The target was TPD1 protein homolog 1-like from Myrtoideae: MAVFSHRRLVLHGSSSECTNRDISISQSRDSSSSGIPQFIVQIVNTCAAPRCSPSGIHLHCGWFASARVVNPRRFKRLSYDDCLVNGGEALNPSQIVRFTYSNSFMYPLVFKYAKFC

The starting antibody Fv, with heavy and light chains each numbered sequentially, was: VH: EVQLQESGPSLVKPSQTLSLTCSVTGDSILSNDWSWIRKFPGNKLEYMGYILNDGYTGYHPSLKSRISITRDTSKNQYYLQLNSVTTEDTATYYCASFFSIVWGAGTTVTVSS VL: DIVLTQSPATLSVTPGDSVSLSCRASQSVEDLFHWYQQKSHESPRLLIKYADTLASGIPSRFSGSGSGTDFTLSINSVETEDFGMYFCQQLGSFPYTFGGGTKLEIK

Modelled complex:
């Protein structure tokens, strides 16, 4: 295996080819809202290797807070800068975790860690 | 373990401002979002408003002209201020987490002359 | 505002009976819904969170069901400690509202 950046060094000699790059996080402002800004979040597993779906997915989320309740089974802040996706359950390639939150600004939501079989 | 305790006056005169303090122990107030809830005589509960950990506040529409929720992170406290009270504001006041999972002990406030 | 209508207002039972308490929302709140017990001179005690999840330390004789607009709290084999007030709460849309309560009393 050629030397990679340390972000890719966890890929070694197995059927588990899912990495943090396969957790796609997108946000957009809901243009239909007229009060406090609302943001639509989608979190998708784009991994092509089907033997193993990432679980225990955590994101950097700062002090994430929402005036509109976000279902904690979908997304929940556990502590400062630590948010849990999908209640910690495996995110299969056909699954989309989708939720809407409300605040005066968009939170940067960035992959933190997960269990990749 | 997170614990919440209300403090403040038990008697307030009409037209005055009701000021209550919630003291949070067992965690930083920045680790959660917080609310005030009151229970009227006759068992009616009202979620009065909230403060998010980034300082954003929201208030029940019927109270928005007279309510203020603030915090002091150095004291690990957050506050309720309710202006221009009437006898209809007589209630037991609770501080609670935003999702209403953790509640304080409650403090009864009577508004009368 | 989303109105929560609890029924019945009062429920008189003998210990050992199994009971169901109803709460109906005026519009859908999905599963963003809690049940509380409140005894005299105490703070509300969370029983069921998110429609169907038993809160920590709550006996398994309590259970919750429903989604959308119709929610049920069930108590299997009521014990003497269960008498008191029961409230529902919705968290689907602010202002977050409570039901008017059901009093569970000994027959």

All structures and effects described here were predicted, and none was measured.

The first candidate, heavy N32Q/light L32E, gave a large predicted loss against the starting design, which served as the initial reference. Heavy N32 had only grazed target R77, whereas light L32 had packed against target V69 and N71. The candidate could not be placed reliably on the target. A carboxylate beside valine may have been unfavorable, although the two replacements were not separated.

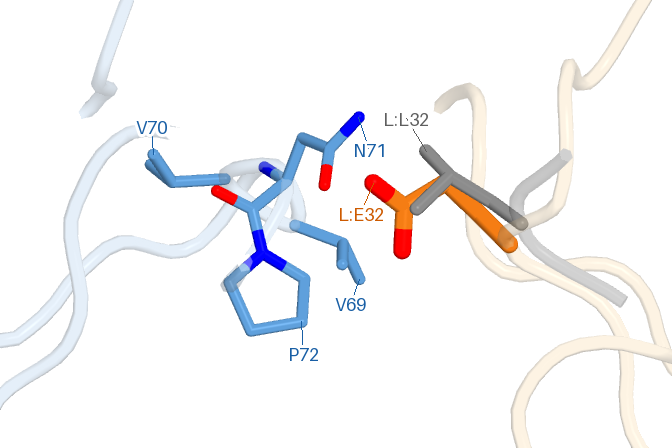
Light L32E near target V69 and N71, with the old side chain gray, the new one orange and target residues blue. Only one of the repeated predictions is pictured each time, with dashes for its possible hydrogen bonds; the text follows the consensus of the predictions, so the two can differ.

Heavy D54N produced a large predicted loss. The aspartate had hydrogen-bonded to target N103 and Y107, and no dependable pose emerged with asparagine. The amide keeps the size but exchanges an acceptor oxygen for a donor group, which may have mismatched those partners.

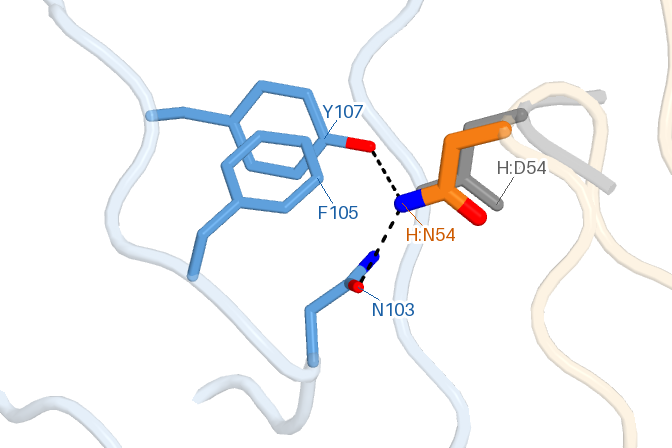
Heavy D54N beside target N103, F105 and Y107.

With heavy N32W, the predicted loss was large. The asparagine had lain at the edge of target R77, and the candidate's binding mode was uncertain. An indole may have been too bulky for this part of CDR-H1.

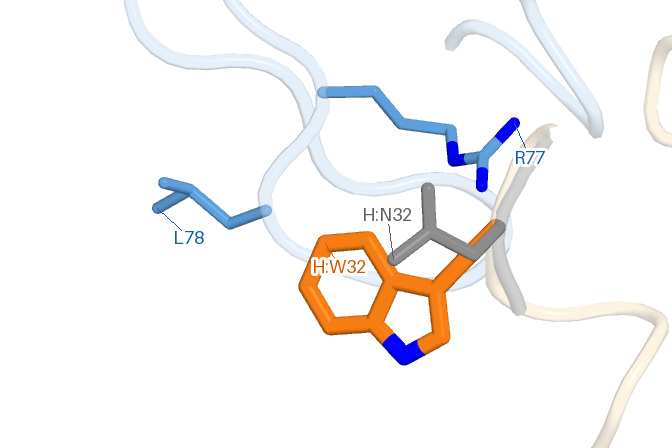
Heavy N32W overlaid on the reference pose, near target R77 and L78.

Heavy L52I/Y56I yielded a predicted gain and became the reference. Heavy I52 lay against target A65, S66 and A67, as leucine had. Heavy I56 kept the tyrosine's contact with target I36 but met N103 in place of A67. Compact, β-branched side chains may have fitted these target loops more closely.

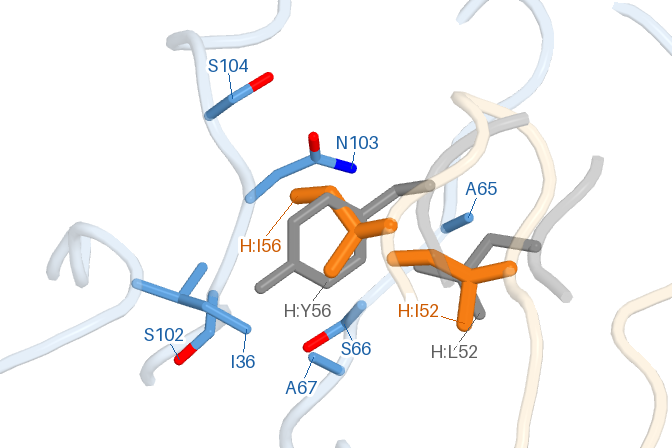
Heavy L52I/Y56I among target I36, A65, S66, A67 and N103.

The reversion heavy I52L caused a large predicted loss. Without the isoleucine that had covered target A65 to A67, the complex was poorly defined. Because the two residues are similarly hydrophobic isomers, shape appeared to matter here, at least alongside heavy I56.

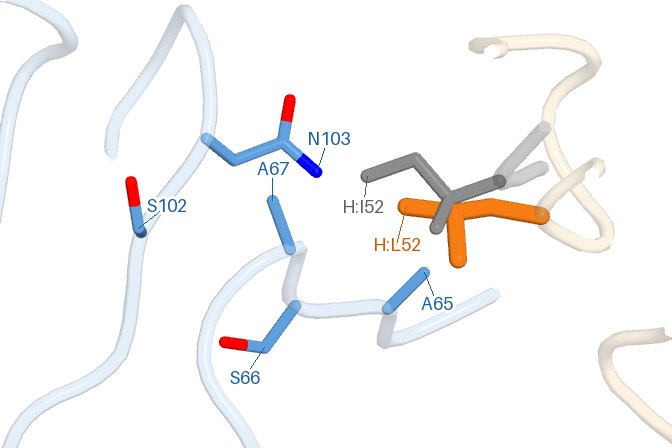
Heavy I52L beside target A65, S66 and A67.

Heavy S31W/F98I led to a large predicted loss. The backbone of heavy S31 had hydrogen-bonded to target R77, and heavy F98 had rested on target A67 and V69. With no trustworthy pose, crowding by tryptophan could not be distinguished from loss of the phenyl ring's packing.

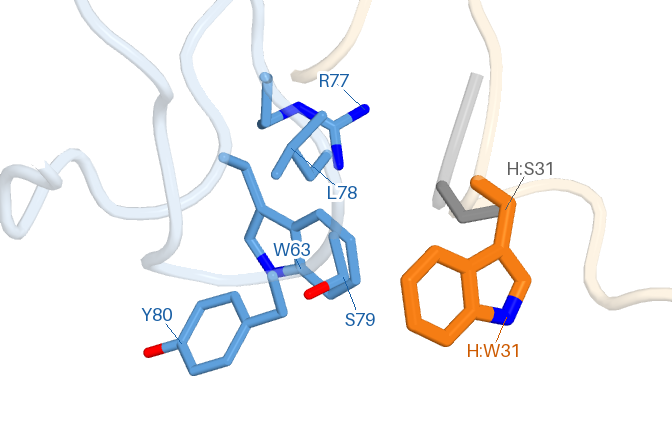
Heavy S31W overlaid on the reference pose, near target W63 and R77.

For heavy N53G/light E30L, the result was a large predicted loss. The replacements removed a side chain lying against target W63 and a salt bridge to target R74, respectively, and left the pose unresolved. Either removal, or the flexibility of glycine, could have been responsible.

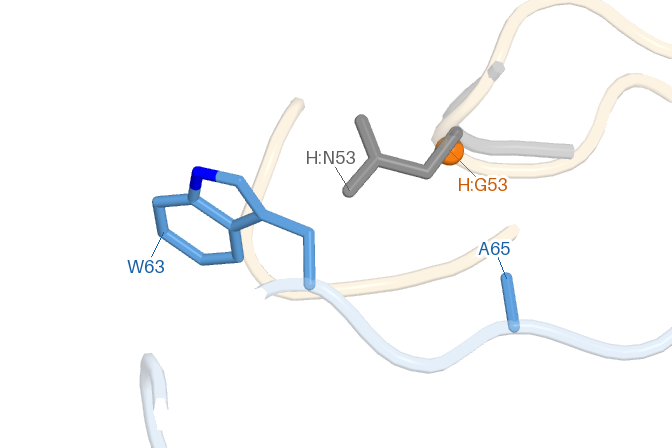
Heavy N53G overlaid on the reference pose, near target W63 and A65.

Heavy F99E brought a predicted gain and was carried forward. Like phenylalanine, glutamate packed against target V69, presumably through its methylene groups. The salt bridge to target R74 passed from light E30 to light D31, light Y50 gained contact with target N71, and light T53 lost its hydrogen bond to target R73. These exchanges did not clearly explain the gain.

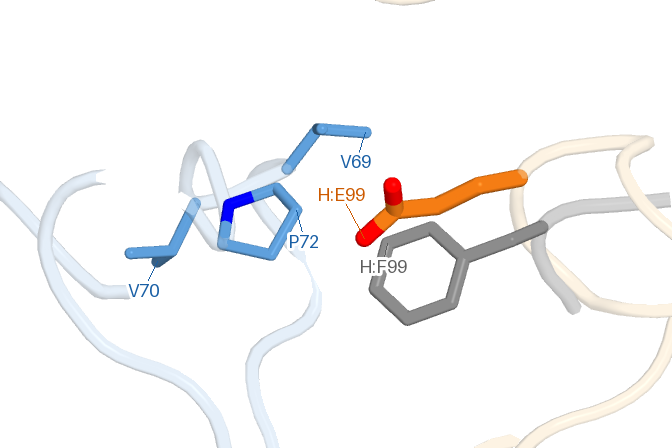
Heavy F99E beside target V69, V70 and P72.

Light E30T/L91V incurred a large predicted loss. Light E30 had only skimmed target R74, and threonine made no stable contact, while light V91 still touched target V69. Light D31 lost its salt bridge to target R74, although light T53 regained its bond to target R73. Reduced negative charge near the arginines, or looser packing by the shorter valine, may have contributed.

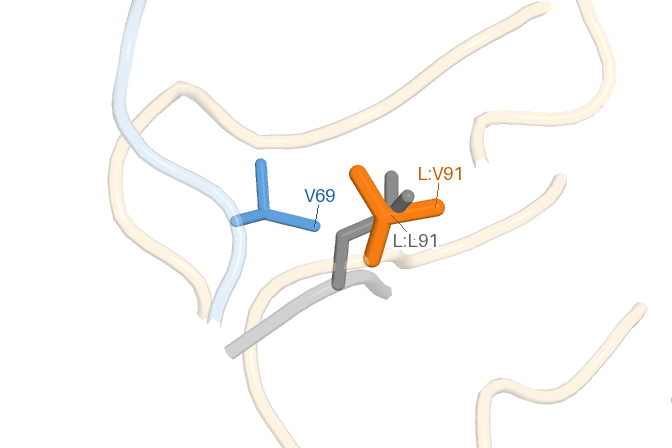
Light L91V beside target V69.

Heavy N32Q alone left the prediction essentially unchanged and was not retained. Glutamine, like asparagine, made only marginal contact with target R77, and light T53 recovered its hydrogen bond to target R73. This tolerance pointed to light L32E as the likelier cause of the first candidate's loss, although the reference had since changed.

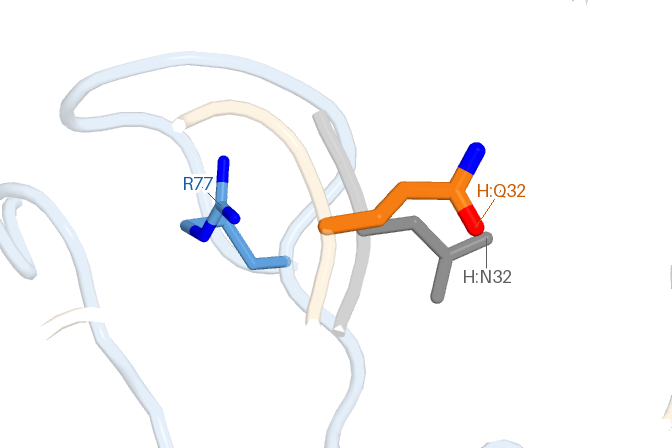
Heavy N32Q near target R77.

Heavy I52T/D54Y resulted in a large predicted loss. Heavy I52 had covered target A65 to A67, and heavy D54 had hydrogen-bonded to target N103. No convincing arrangement was obtained, so reduced nonpolar surface at the first position and added bulk at the second both remained plausible causes.

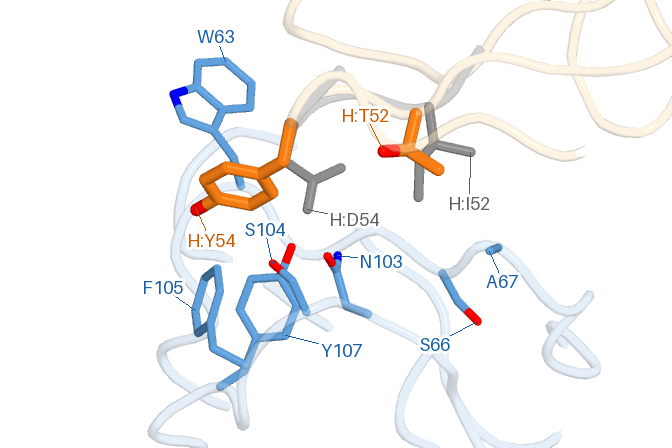
Heavy I52T/D54Y among target S66, A67, N103, F105 and Y107.

Heavy L30I/D54S gave a predicted gain, and both replacements entered the reference. Heavy I30 stayed against target W63 but lacked the backbone hydrogen bond that leucine had made to target R77. Heavy S54 preserved the bond to target N103 and added packing against F105, suggesting that a small hydroxyl side chain suited this partly aromatic site. Elsewhere, heavy I56 reached target S104 and light T53 bonded to target R73, while contacts of light D31 with target R74 and light Y50 with target N71 disappeared.

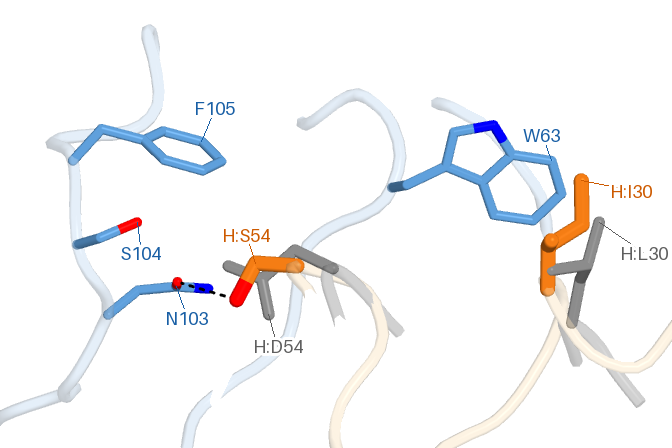
Heavy L30I/D54S among target W63, N103, S104 and F105.

Heavy D33I/F98I showed a large predicted loss. Heavy I33 packed against target A65 and S66, where aspartate had scarcely reached A65. However, heavy I98 only brushed target S66 and A67, giving up the ring's packing on A67 and V69, and heavy I52 lost its hold on target A65 and S66. The new hydrophobic contact apparently did not make up for those surrendered.

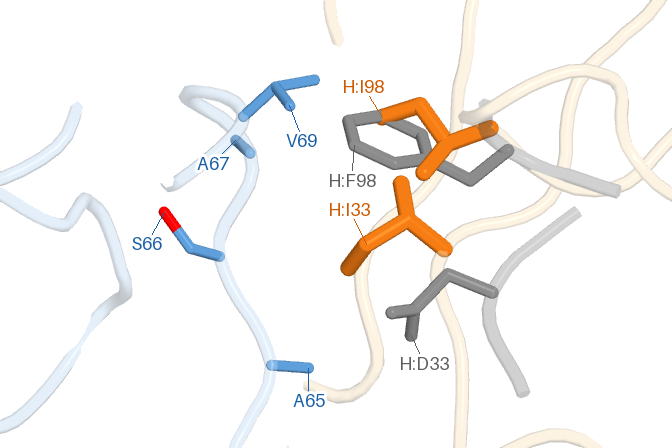
Heavy D33I/F98I among target A65, S66, A67 and V69.

Light E30T by itself produced a predicted loss. In this reference the glutamate again formed a salt bridge with target R74, whereas the shorter, neutral threonine found no lasting partner, consistent with a useful charge pair. The larger loss with light E30T/L91V hinted at an additional cost of valine, though in a different background.

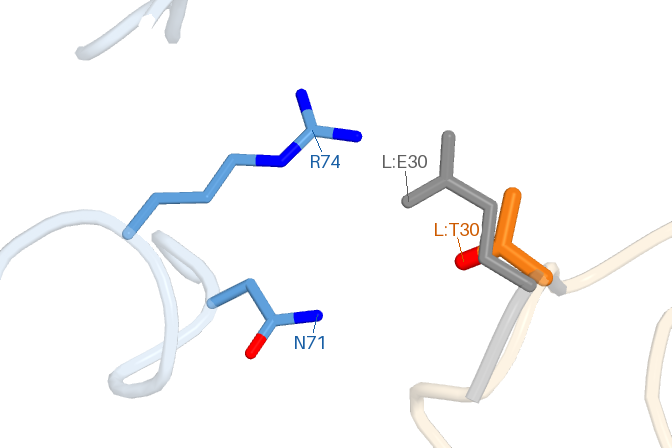
Light E30T near target N71 and R74.

Heavy I30L/light D52G was predicted to be about neutral, and the reference was kept. Leucine made less contact with target W63 than isoleucine had. Glycine removed a salt bridge to target R73, and the hydrogen bonds from light Y50 and T53 to that arginine also vanished. The contacts did not explain why so little changed overall.

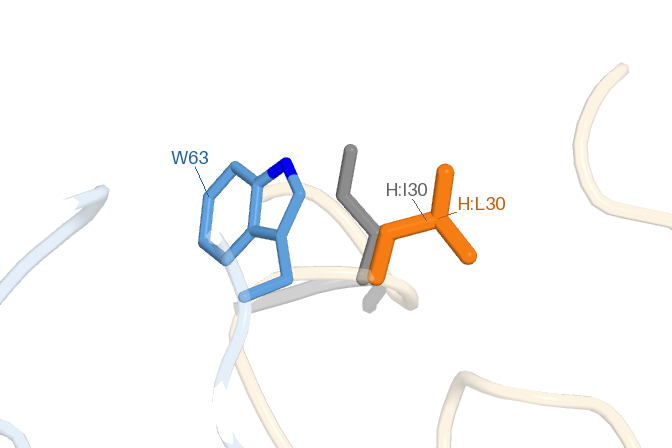
Heavy I30L beside target W63.

With heavy D33A/light Y50D came a large predicted loss. Heavy D33 had hardly touched target A65, whereas light Y50 had packed against target P72 and bonded through its backbone to target R73. The candidate's placement was uncertain. Aromatic rings pack well against proline, so losing the tyrosine was a plausible cause, but a structural role for heavy D33 could not be excluded.

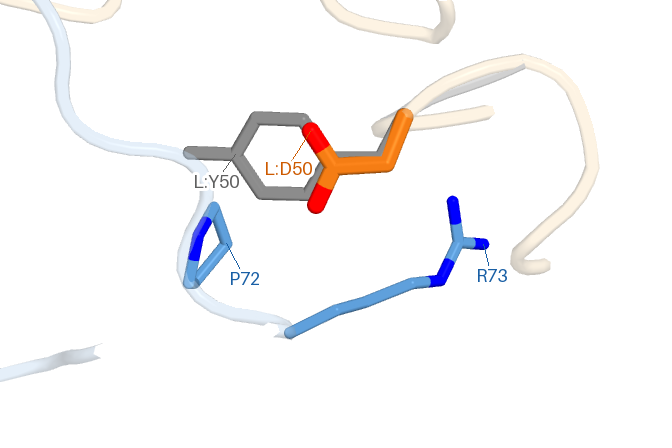
Light Y50D overlaid on the reference pose, near target P72 and R73.

Heavy Y50F/I52T registered a predicted loss. Heavy F50 maintained the tyrosine's packing on target A67, but heavy T52 only grazed the A65 to A67 stretch that isoleucine had covered, and heavy I56 lost contact with target S104. New hydrogen bonds from heavy N53 and light Y96 to the target backbone, at W63 and V69 respectively, seemingly did not offset the reduced packing.

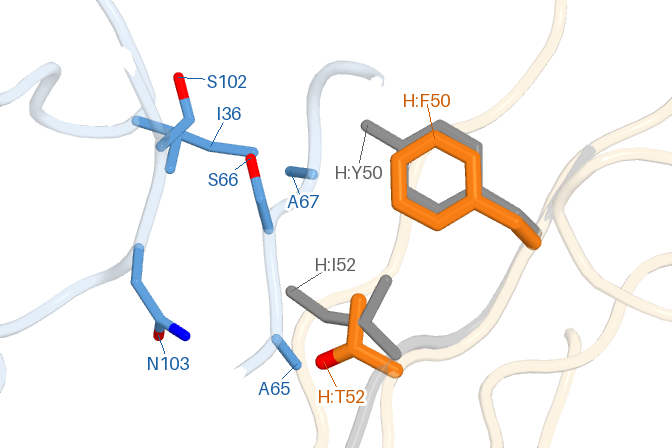
Heavy Y50F/I52T among target I36, A65, S66 and A67.

Heavy I52S caused a large predicted loss. Serine offered little of the nonpolar surface that isoleucine had presented to target A65, S66 and A67, and no reliable pose was found. Together with the leucine and threonine candidates, this suggested a need for both hydrophobic bulk and β-branching.

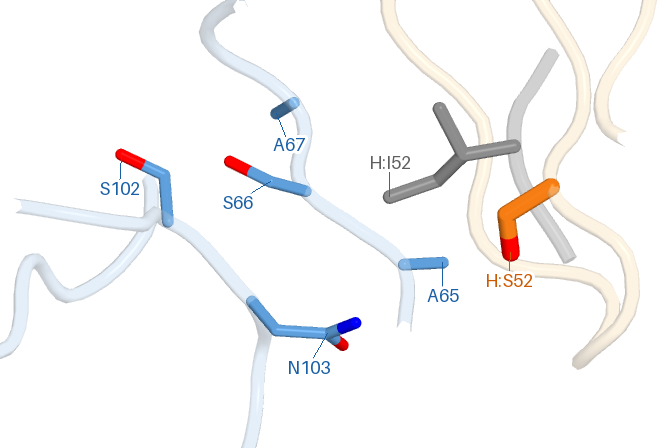
Heavy I52S beside target A65, S66 and A67.

The best design carried heavy L30I/L52I/D54S/Y56I/F99E and an unchanged light chain. It showed a large predicted gain over the start and a confidently modelled interface. Its sequence was: VH: EVQLQESGPSLVKPSQTLSLTCSVTGDSIISNDWSWIRKFPGNKLEYMGYIINSGITGYHPSLKSRISITRDTSKNQYYLQLNSVTTEDTATYYCASFESIVWGAGTTVTVSS VL: DIVLTQSPATLSVTPGDSVSLSCRASQSVEDLFHWYQQKSHESPRLLIKYADTLASGIPSRFSGSGSGTDFTLSINSVETEDFGMYFCQQLGSFPYTFGGGTKLEIK

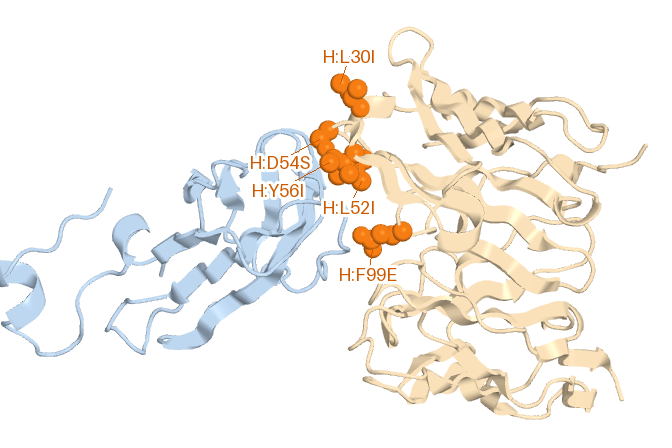
The whole final complex, with the target pale blue, the binder pale orange and side chains differing from the start as orange spheres.

Overall, the predictions favored close packing along the target loop from W63 to P72. The clearest preference was for isoleucine at heavy 52, against target A65 to A67. Beside it, they favored a small hydrogen-bonding serine at heavy 54 facing target N103 and F105, and isoleucine at heavy 56 facing target I36, although each arrived with another replacement. Heavy I30, S31 and N53 lined target W63. Heavy F98 and light L32, L91 and Y96 supplied aromatic or aliphatic surface around target V69, where heavy 99 did better as glutamate than as phenylalanine, and the ring of light Y50 met target P72. At the loop's basic end, an acidic light 30 was preferred opposite target R74, while the salt bridge from light D52 to target R73 appeared more dispensable.

The predictions disfavored leucine or serine at heavy 52, asparagine at heavy 54, tryptophan at heavy 32 and threonine at light 30. On the weaker evidence of paired replacements, they also argued against removing the rings of heavy F98 or light Y50, shortening light L91, or placing a negative charge at light 32.